User: What surface does this nanobody cover on its target, a Calx-beta domain-containing protein from Chitinophaga?

Target: MPYKPYLLILCALAIMSGSCKKKNGPGGTVIPPPAPEAELVVSVPNINLNSDVNAAQGPTLTVTMKITSTPLPAQGVNIVVTVLDPAGVPIPQNAVTTITGDTITVTIIGLPSLKVADVTITVTSKAKPTNTKTYKFGVMNKTP

Starting nanobody: EVQLVESGGGLVQAGGSLRLSCVASGIGANLDYMAWYRQPPGNERDWVATIYGDRTFYADSVKGRFTVSRDNAKNTLYLQMNSLEPEDTATYYCWDMLKDIWGQGTLVTVSS

Folding the sequences together gives this model.
């Protein structure tokens, strides 16, 4: 099988466009262009952003974020979490991220005991990758 | 699909220098959160260096000898390796932390 993933002759976009519902009315029923996607605004209410005063009661921390911009991105968002220990060593994140409506729940894992880890969470629109917001904070696992 | 391809490895005498490259291909390449790891023969993969936004970090064993950098116009991450020692012999990998993608590695051999 060649590597050609698609010569998608089925650009069915033309079939599904609904052009069959158009009457030949002159510009009086012009379909307006889709509204531009709103710039993302996300609230992170239980985190002191740009600060290392945050604390965890163990090696995990649950972060709740709420998209407050409207409308929500039509195709949803991608969430990326990166974590470094104080020496700059990456801490792998395979934590569950849950998105329900406007609410994002991220579970950060692997927080080293009694050290501040640097956390970066990036929220990016699936449809418009330039519509992206990044949130940073430090967190200490307070347990020995 | 984003892919990472390392290059620049080879055989070098102790005290020499090499510059490794990691070229990201594909749409959406972002080099802000990248790391270099190395795997010595018969050993586990060890952390070497991290770029994290505007900050850089180095393992103690390479501080002062290795420098990580990037050229966003070329979608390329670099590892400049100076004053190489036989203990630096390893396969070097770049890692894209945002996409959790590893390159295939480039072998560096430092002879005494």
């Amino acid at each position: 099988m060649p590597y050609k993933p698609y010569l998608l002759i089925l650009c069915a976009l033309a079939i599904m466009s609904g052009s069959c519902k158009k009457k030949n009315g002159p510009g009086g029923t012009v379909i307006p262009p889709p509204a531009p996607e709103a710039e993302l605004v996300v609230s992170v209410p239980n985190i002191n952003l740009n600060s290392d005063v945050n604390a965890a009661q163990g090696p995990t921390l649950t972060v709740t974020m709420k998209i407050t911009s409207t409308p929500l991105p039509a195709q949803g968002v991608n969430i990326v979490v990166t974590v470094l220990d104080p020496a700059g060593v990456p801490i792998p994140q395979n934590a569950v991220t849950t998105i329900t409506g406007d609410t994002i729940t991220v579970t950060i894992i692997g927080l080293p005991s009694l050290k501040v880890a640097d956390v970066t969470i990036t929220v990016t629109s699936k449809a418009k990758p330039t519509n992206t917001k990044t949130y940073k904070f430090g967190v200490m696992n307070k347990t020995p | 699909e984003v892919q990472l391809v390392e290059s620049g490895g080879g055989l070098v005498q102790a005290g020499g220098s090499l510059r490794l490259s990691c070229v990201a291909s594909g749409i959406g390449a972002n080099l802000d959160y990248m790391a270099w790891y190395r795997q010595p023969p018969g050993n586990e993969r060890d952390w070497v260096a991290t770029i994290y936004g505007d900050r850089t970090f180095y393992a103690d064993s390479v501080k002062g000898r290795f420098t990580v950098s990037r050229d966003n116009a070329k979608n390329t991450l670099y590892l400049q390796m100076n004053s190489l020692e036989p203990e630096d012999t390893a396969t070097y990998y770049c890692w894209d932390m945002l996409k959790d993608i590893w390159g295939q590695g480039t072998l560096v051999t430092v002879s005494s």

Model: It covers a largely nonpolar patch formed by two target strands, Val80 to Leu84 and Asp118 to Thr120, and a loop spanning Ala87 to Pro92. Every structure and binding outcome here is computed rather than measured. Numbering runs sequentially along each chain, without an antibody scheme.

At the start, the binder's Tyr33, Tyr52, Arg55 and Leu98 meet the strands, Trp47 and Trp95 meet the loop, and Thr50, Phe57 and Met97 touch both.

User: Gain, loss or no change from Ala35Trp in CDR1 with Tyr52Asn in CDR2?

Model: A large predicted loss. The binder's Tyr52 rests against target Thr82 and Leu84 and hydrogen-bonds to Thr82 and Thr120, while binder Ala35 makes no stable contact. The variant cannot be placed reliably. Asparagine may be too short, or tryptophan too bulky. The starting design remains the running best.

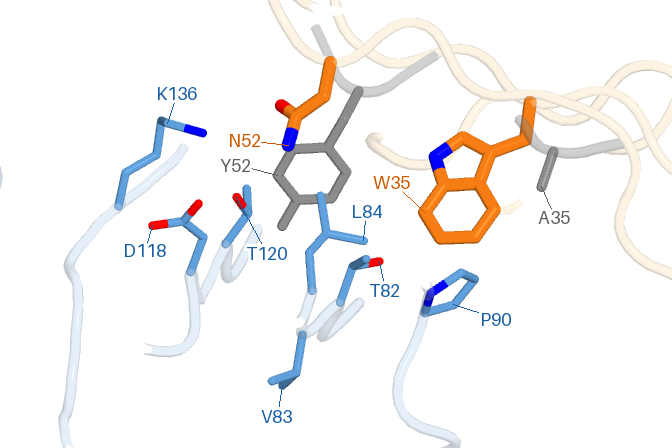
Tyr52Asn and Ala35Trp, with old side chains in gray, new ones in orange, and target residues including Thr82, Leu84 and Thr120 in blue. In every panel, a dashed line is a polar contact in that particular model; the text counts only contacts that most of the models share.

User: Summarise the binding consequence of Tyr52Ser with Phe57Asn.

Model: Greatly reduced binding is predicted. Both CDR2 rings go, including the one lying against target Leu84, Ala87 and Gly88, and no dependable complex emerges. Small polar side chains probably cover this patch poorly.

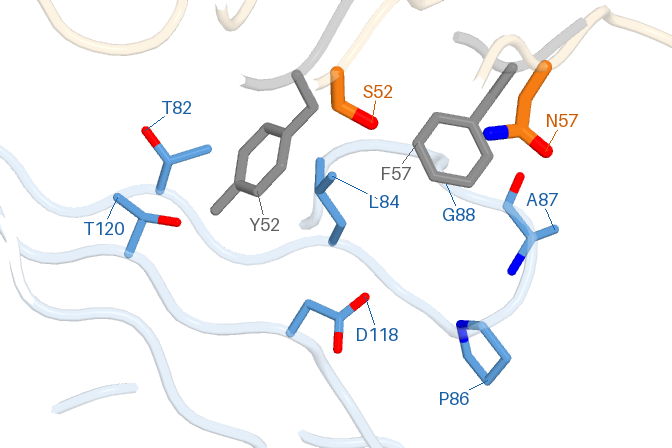
Tyr52Ser and Phe57Asn beside target Thr82, Leu84, Ala87 and Gly88.

User: Does Tyr52Phe with Phe57Tyr improve complementarity at the interface?

Model: No, predicted binding worsens sharply. The binder keeps both rings but moves a hydroxyl from position 52 to 57, and its placement becomes uncertain. Losing the hydrogen bonds to target Thr82 and Thr120 is a plausible cause, though neither substitution is tested alone.

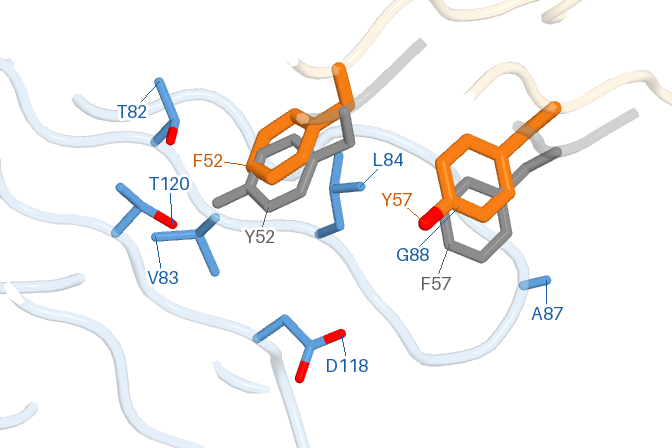
Tyr52Phe and Phe57Tyr near target Thr82, Leu84, Gly88 and Thr120.

User: Suppose Tyr52Ile and, in CDR3, Met97Phe were present. Would this become a poorer binder?

Model: No, a much better one by prediction, and it becomes the running best. The binder's Ile52 touches target Thr82 without tyrosine's hydrogen bonds. Its Phe97 keeps methionine's contacts with target Thr82 and Pro90, but not Leu84. The binder also shifts: its Tyr33 reaches target Val80 and Thr82, and its Trp47 replaces Phe57 against target Ala87. Better nonpolar fit may outweigh the lost bonds, but the credit belongs to the pair.

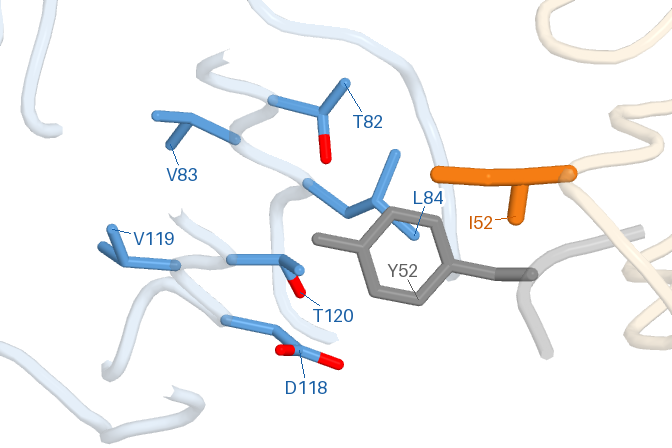
Tyr52Ile beside target Thr82, Leu84 and Thr120.

User: Is Ile52Arg with Gly53Asp better, worse or the same as the running best?

Model: Far worse in the prediction. Binder Ile52 touches target Thr82, while its CDR2 neighbour Gly53 has no consistent partner. With no trustworthy arrangement for the variant, the cause is open; replacing glycine could strain the turn, or the new charges could sit badly.

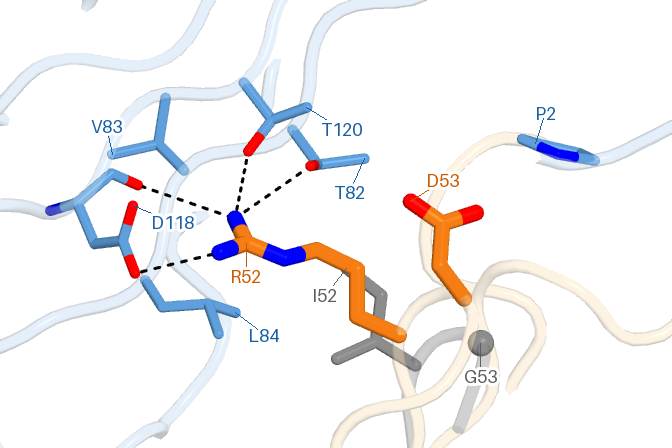
Ile52Arg and Gly53Asp with target Thr82, Leu84, Asp118 and Thr120.

User: Any binding penalty from Tyr33Arg in CDR1 with Phe57Leu?

Model: Yes, a heavy predicted penalty. The binder's Tyr33 covers target Val80 and Thr82, and its Phe57 covers target Leu84 and Gly88. The variant has no convincing docked position, perhaps because a charged chain and a smaller branched one replace those flat rings poorly.

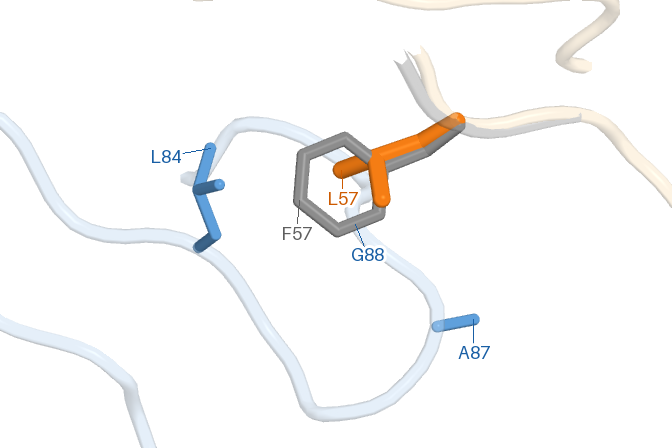
Phe57Leu, overlaid on the earlier design's pose, near target Leu84, Ala87 and Gly88.

User: Gain, loss or no change from Tyr33His with Leu98Gly in CDR3?

Model: A predicted gain, and both are carried forward. Binder His33 keeps target Thr82 but lets go of Val80, and binder Gly98 only grazes the Val80 that leucine leaned on. Elsewhere, the binder's Phe57 gains target Ala87 and its Phe97 gains target Leu84, while its Trp47, Thr50 and Ile52 lose some packing. Smaller side chains may let those rings settle closer.

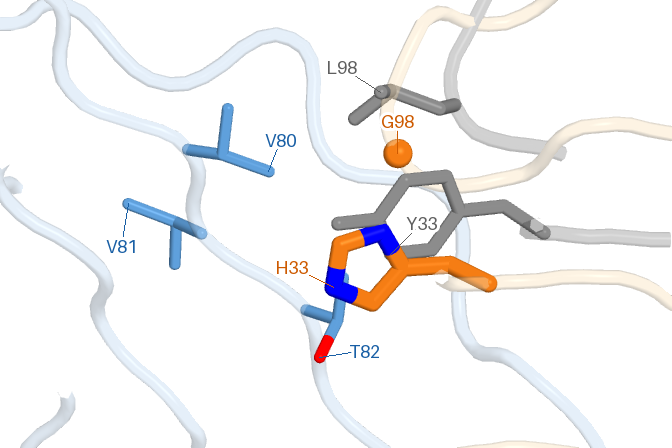
Tyr33His and Leu98Gly beside target Val80, Val81 and Thr82.

User: Summarise what Arg55Lys with Phe57Tyr, both in CDR2, does to binding.

Model: Predicted binding is essentially unaltered, so the running best stays. Binder Arg55 forms a salt bridge with target Asp118 but lies near the target's positive Lys136. Lysine engages neither, so an attraction and a repulsion may vanish together. Binder Tyr57 keeps target Leu84 and Gly88 but loses Ala87.

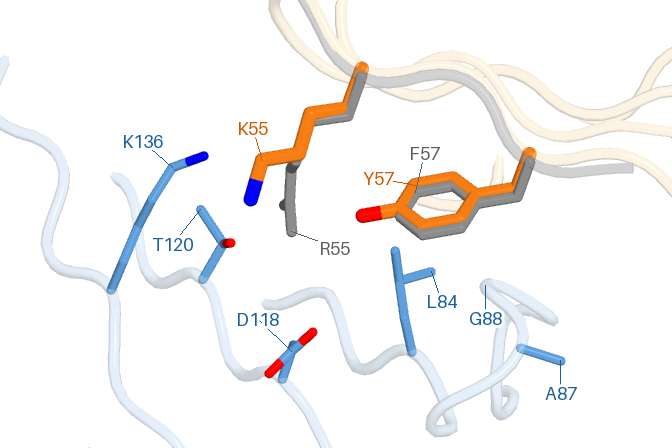
Phe57Tyr and Arg55Lys with target Leu84, Gly88, Asp118 and Lys136.

User: Does Ile52Leu with Arg55Tyr improve the fit?

Model: No, modelled binding is about unchanged, and neither is kept. Binder Leu52 sits against target Leu84, which isoleucine only brushes, and binder His33 gains target Val80. Tyrosine gives up the salt bridge to target Asp118, which the added packing may offset.

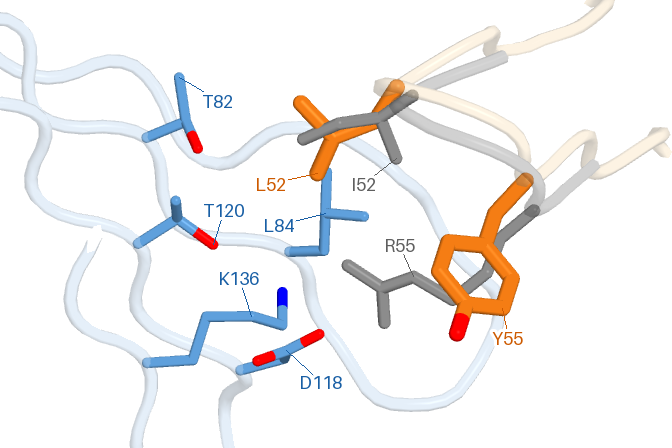
Ile52Leu and Arg55Tyr near target Thr82, Leu84, Asp118 and Lys136.

User: Suppose Thr50Ala in CDR2 and Arg55Phe were present. Would the binder be poorer?

Model: Yes, it is expected to be far poorer. Alanine cannot make threonine's hydrogen bond to the backbone of target Gly88, phenylalanine cannot form a salt bridge with target Asp118, and no reliable complex results. Since other steps tolerate losing that bridge, Thr50Ala is the likelier culprit, though it is not isolated.

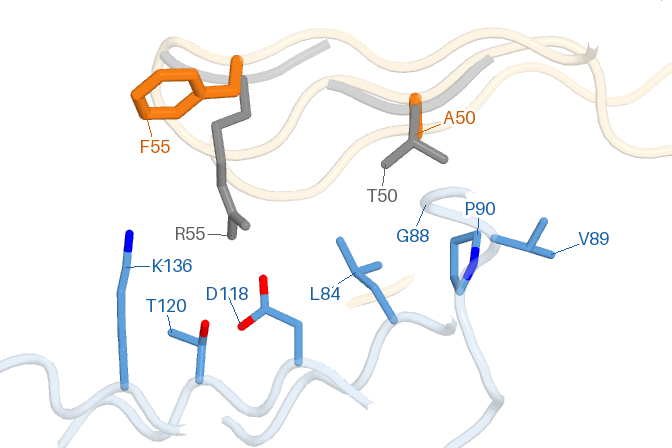
Arg55Phe and Thr50Ala, overlaid on the earlier design's pose, with target Leu84, Gly88 and Asp118.

User: Is Arg55Tyr with Gly98Leu better, worse or the same as the running best?

Model: Much worse, as computed. The salt bridge to target Asp118 goes, and leucine, like glycine, only skims target Val80 and Thr82. The binder's Phe57 loses target Ala87 and its Phe97 loses target Leu84, the very contacts gained when glycine arrived. Arg55Tyr is tolerated alongside Ile52Leu, which points towards bulk at binder position 98.

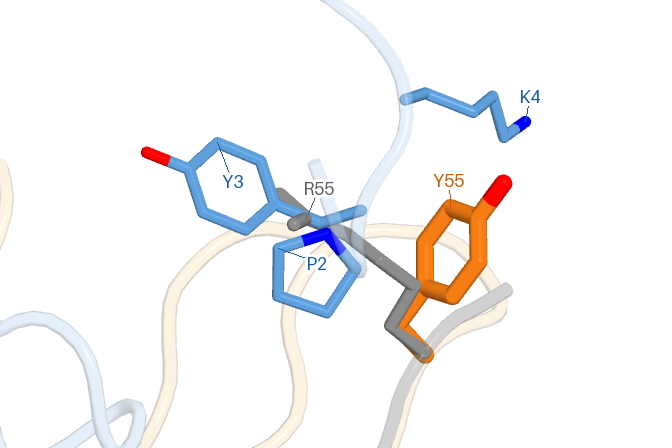
Arg55Tyr, with the old binder overlaid on the new pose, near target Pro2, Tyr3 and Lys4.

User: Any binding penalty from Arg55Phe with Gly98Arg?

Model: Yes, a large one is predicted. The binder loses its charged partner for target Asp118 and puts a long, charged chain where glycine just reaches target Val80 and Thr82. Crowding is plausible, but the variant's placement is too uncertain to show it.

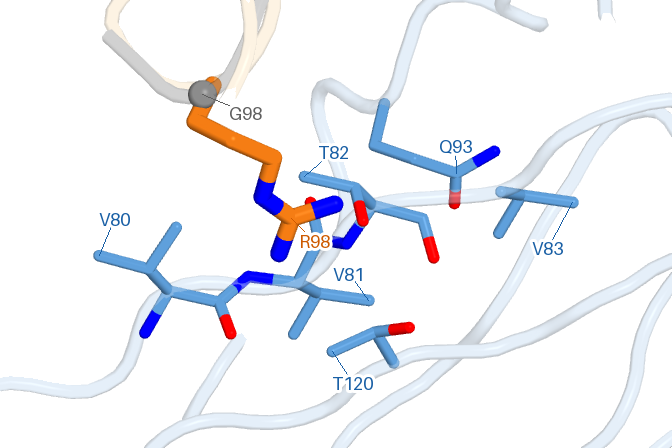
Gly98Arg, overlaid on the earlier design's pose, near target Val80, Thr82 and Gln93.

User: Gain, loss or no change from restoring two starting residues with His33Tyr and Phe97Met?

Model: A large predicted loss. Binder residue 33 moves from target Thr82 to Thr120, and methionine holds target Thr82 and Pro90 but misses Leu84. Binder Trp95 also loses target Pro92. New contacts, from binder Trp47 to target Pro90 and binder Ile52 to target Leu84, apparently fail to compensate.

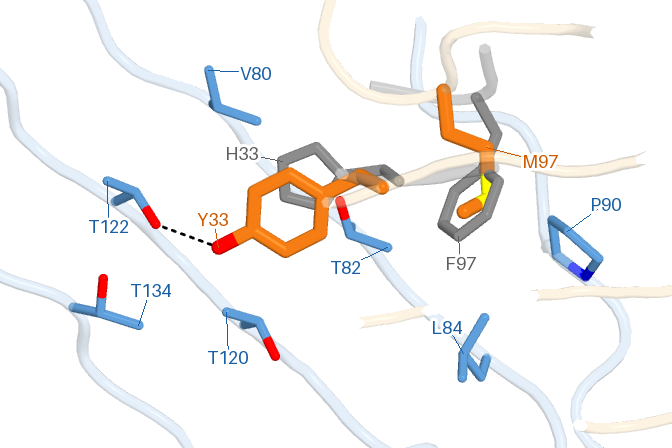
Phe97Met and His33Tyr with target Thr82, Leu84, Pro90 and Thr120.

User: Summarise the binding consequence of Arg55Trp with Trp95Val in CDR3.

Model: Computed binding is much reduced. Binder Trp95 lies against target Pro90 and Pro92, and binder Arg55 pairs with target Asp118; neither replacement makes a lasting contact. Aromatic faces pack well against proline rings, and valine probably cannot reach them.

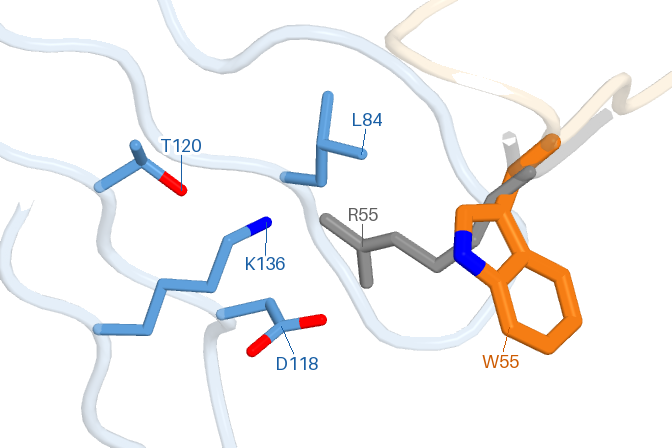
Arg55Trp beside target Leu84, Asp118, Thr120 and Lys136.

User: Does Ile52Arg with Phe57Tyr improve complementarity?

Model: Yes, predicted binding improves, making this the running best. Where isoleucine hardly reaches the target, binder Arg52 hydrogen-bonds to the backbones of target Thr82 and Asp118 and the side chains of Thr82 and Thr120. It also lies along target Leu84 and takes over the Asp118 salt bridge from binder Arg55. Binder Tyr57 keeps phenylalanine's contacts, while the binder's His33 gains target Val80 and its Thr50 gains target Leu84.

Arginine's long stem and charged tip seem to suit this site, though the gain belongs to the pair. Its earlier poor showing may reflect Gly53Asp or the different residues then at binder positions 33, 57 and 98.

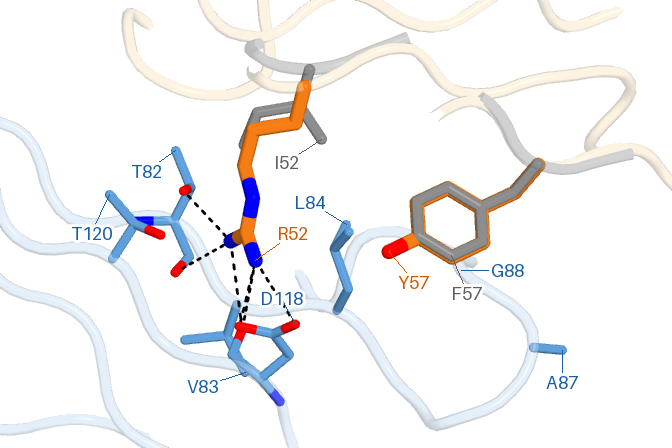
Ile52Arg and Phe57Tyr with target Thr82, Leu84, Gly88, Asp118 and Thr120.

User: Which design is best overall?

Model: The one carrying Tyr33His, Tyr52Arg, Phe57Tyr, Met97Phe and Leu98Gly. It is predicted to bind far better than the start, with a confidently modelled interface.

Final nanobody: EVQLVESGGGLVQAGGSLRLSCVASGIGANLDHMAWYRQPPGNERDWVATIRGDRTYYADSVKGRFTVSRDNAKNTLYLQMNSLEPEDTATYYCWDFGKDIWGQGTLVTVSS

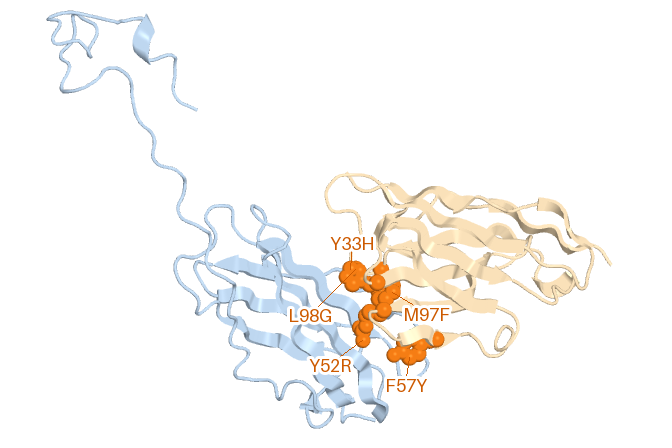
The whole final complex, with the target pale blue, the binder pale orange and side chains that differ from the start as orange spheres.

User: What does this target want from a binder?

Model: The predictions favor aromatic cover for the nonpolar patch: binder Trp95 on target Pro90 and Pro92, binder Phe97 on target Thr82, Leu84 and Pro90, and tyrosine or phenylalanine at binder position 57 on target Leu84, Ala87 and Gly88. The binder's His33 covers target Val80 and Thr82, and its framework Trp47, never varied, covers target Gly88 and Val89.

They also favor polar anchors, with binder Thr50 bonding to the backbone of target Gly88, and binder Arg52 engaging target Thr82, Asp118 and Thr120. A salt bridge from binder position 55 appears dispensable.

Because substitutions come in pairs, single-position lessons remain inferences. On the binder, the predictions argue against small polar residues at 52, losing the ring at 57 or 95, removing the hydroxyl at 50, aspartate at 53, and returning bulk to 98.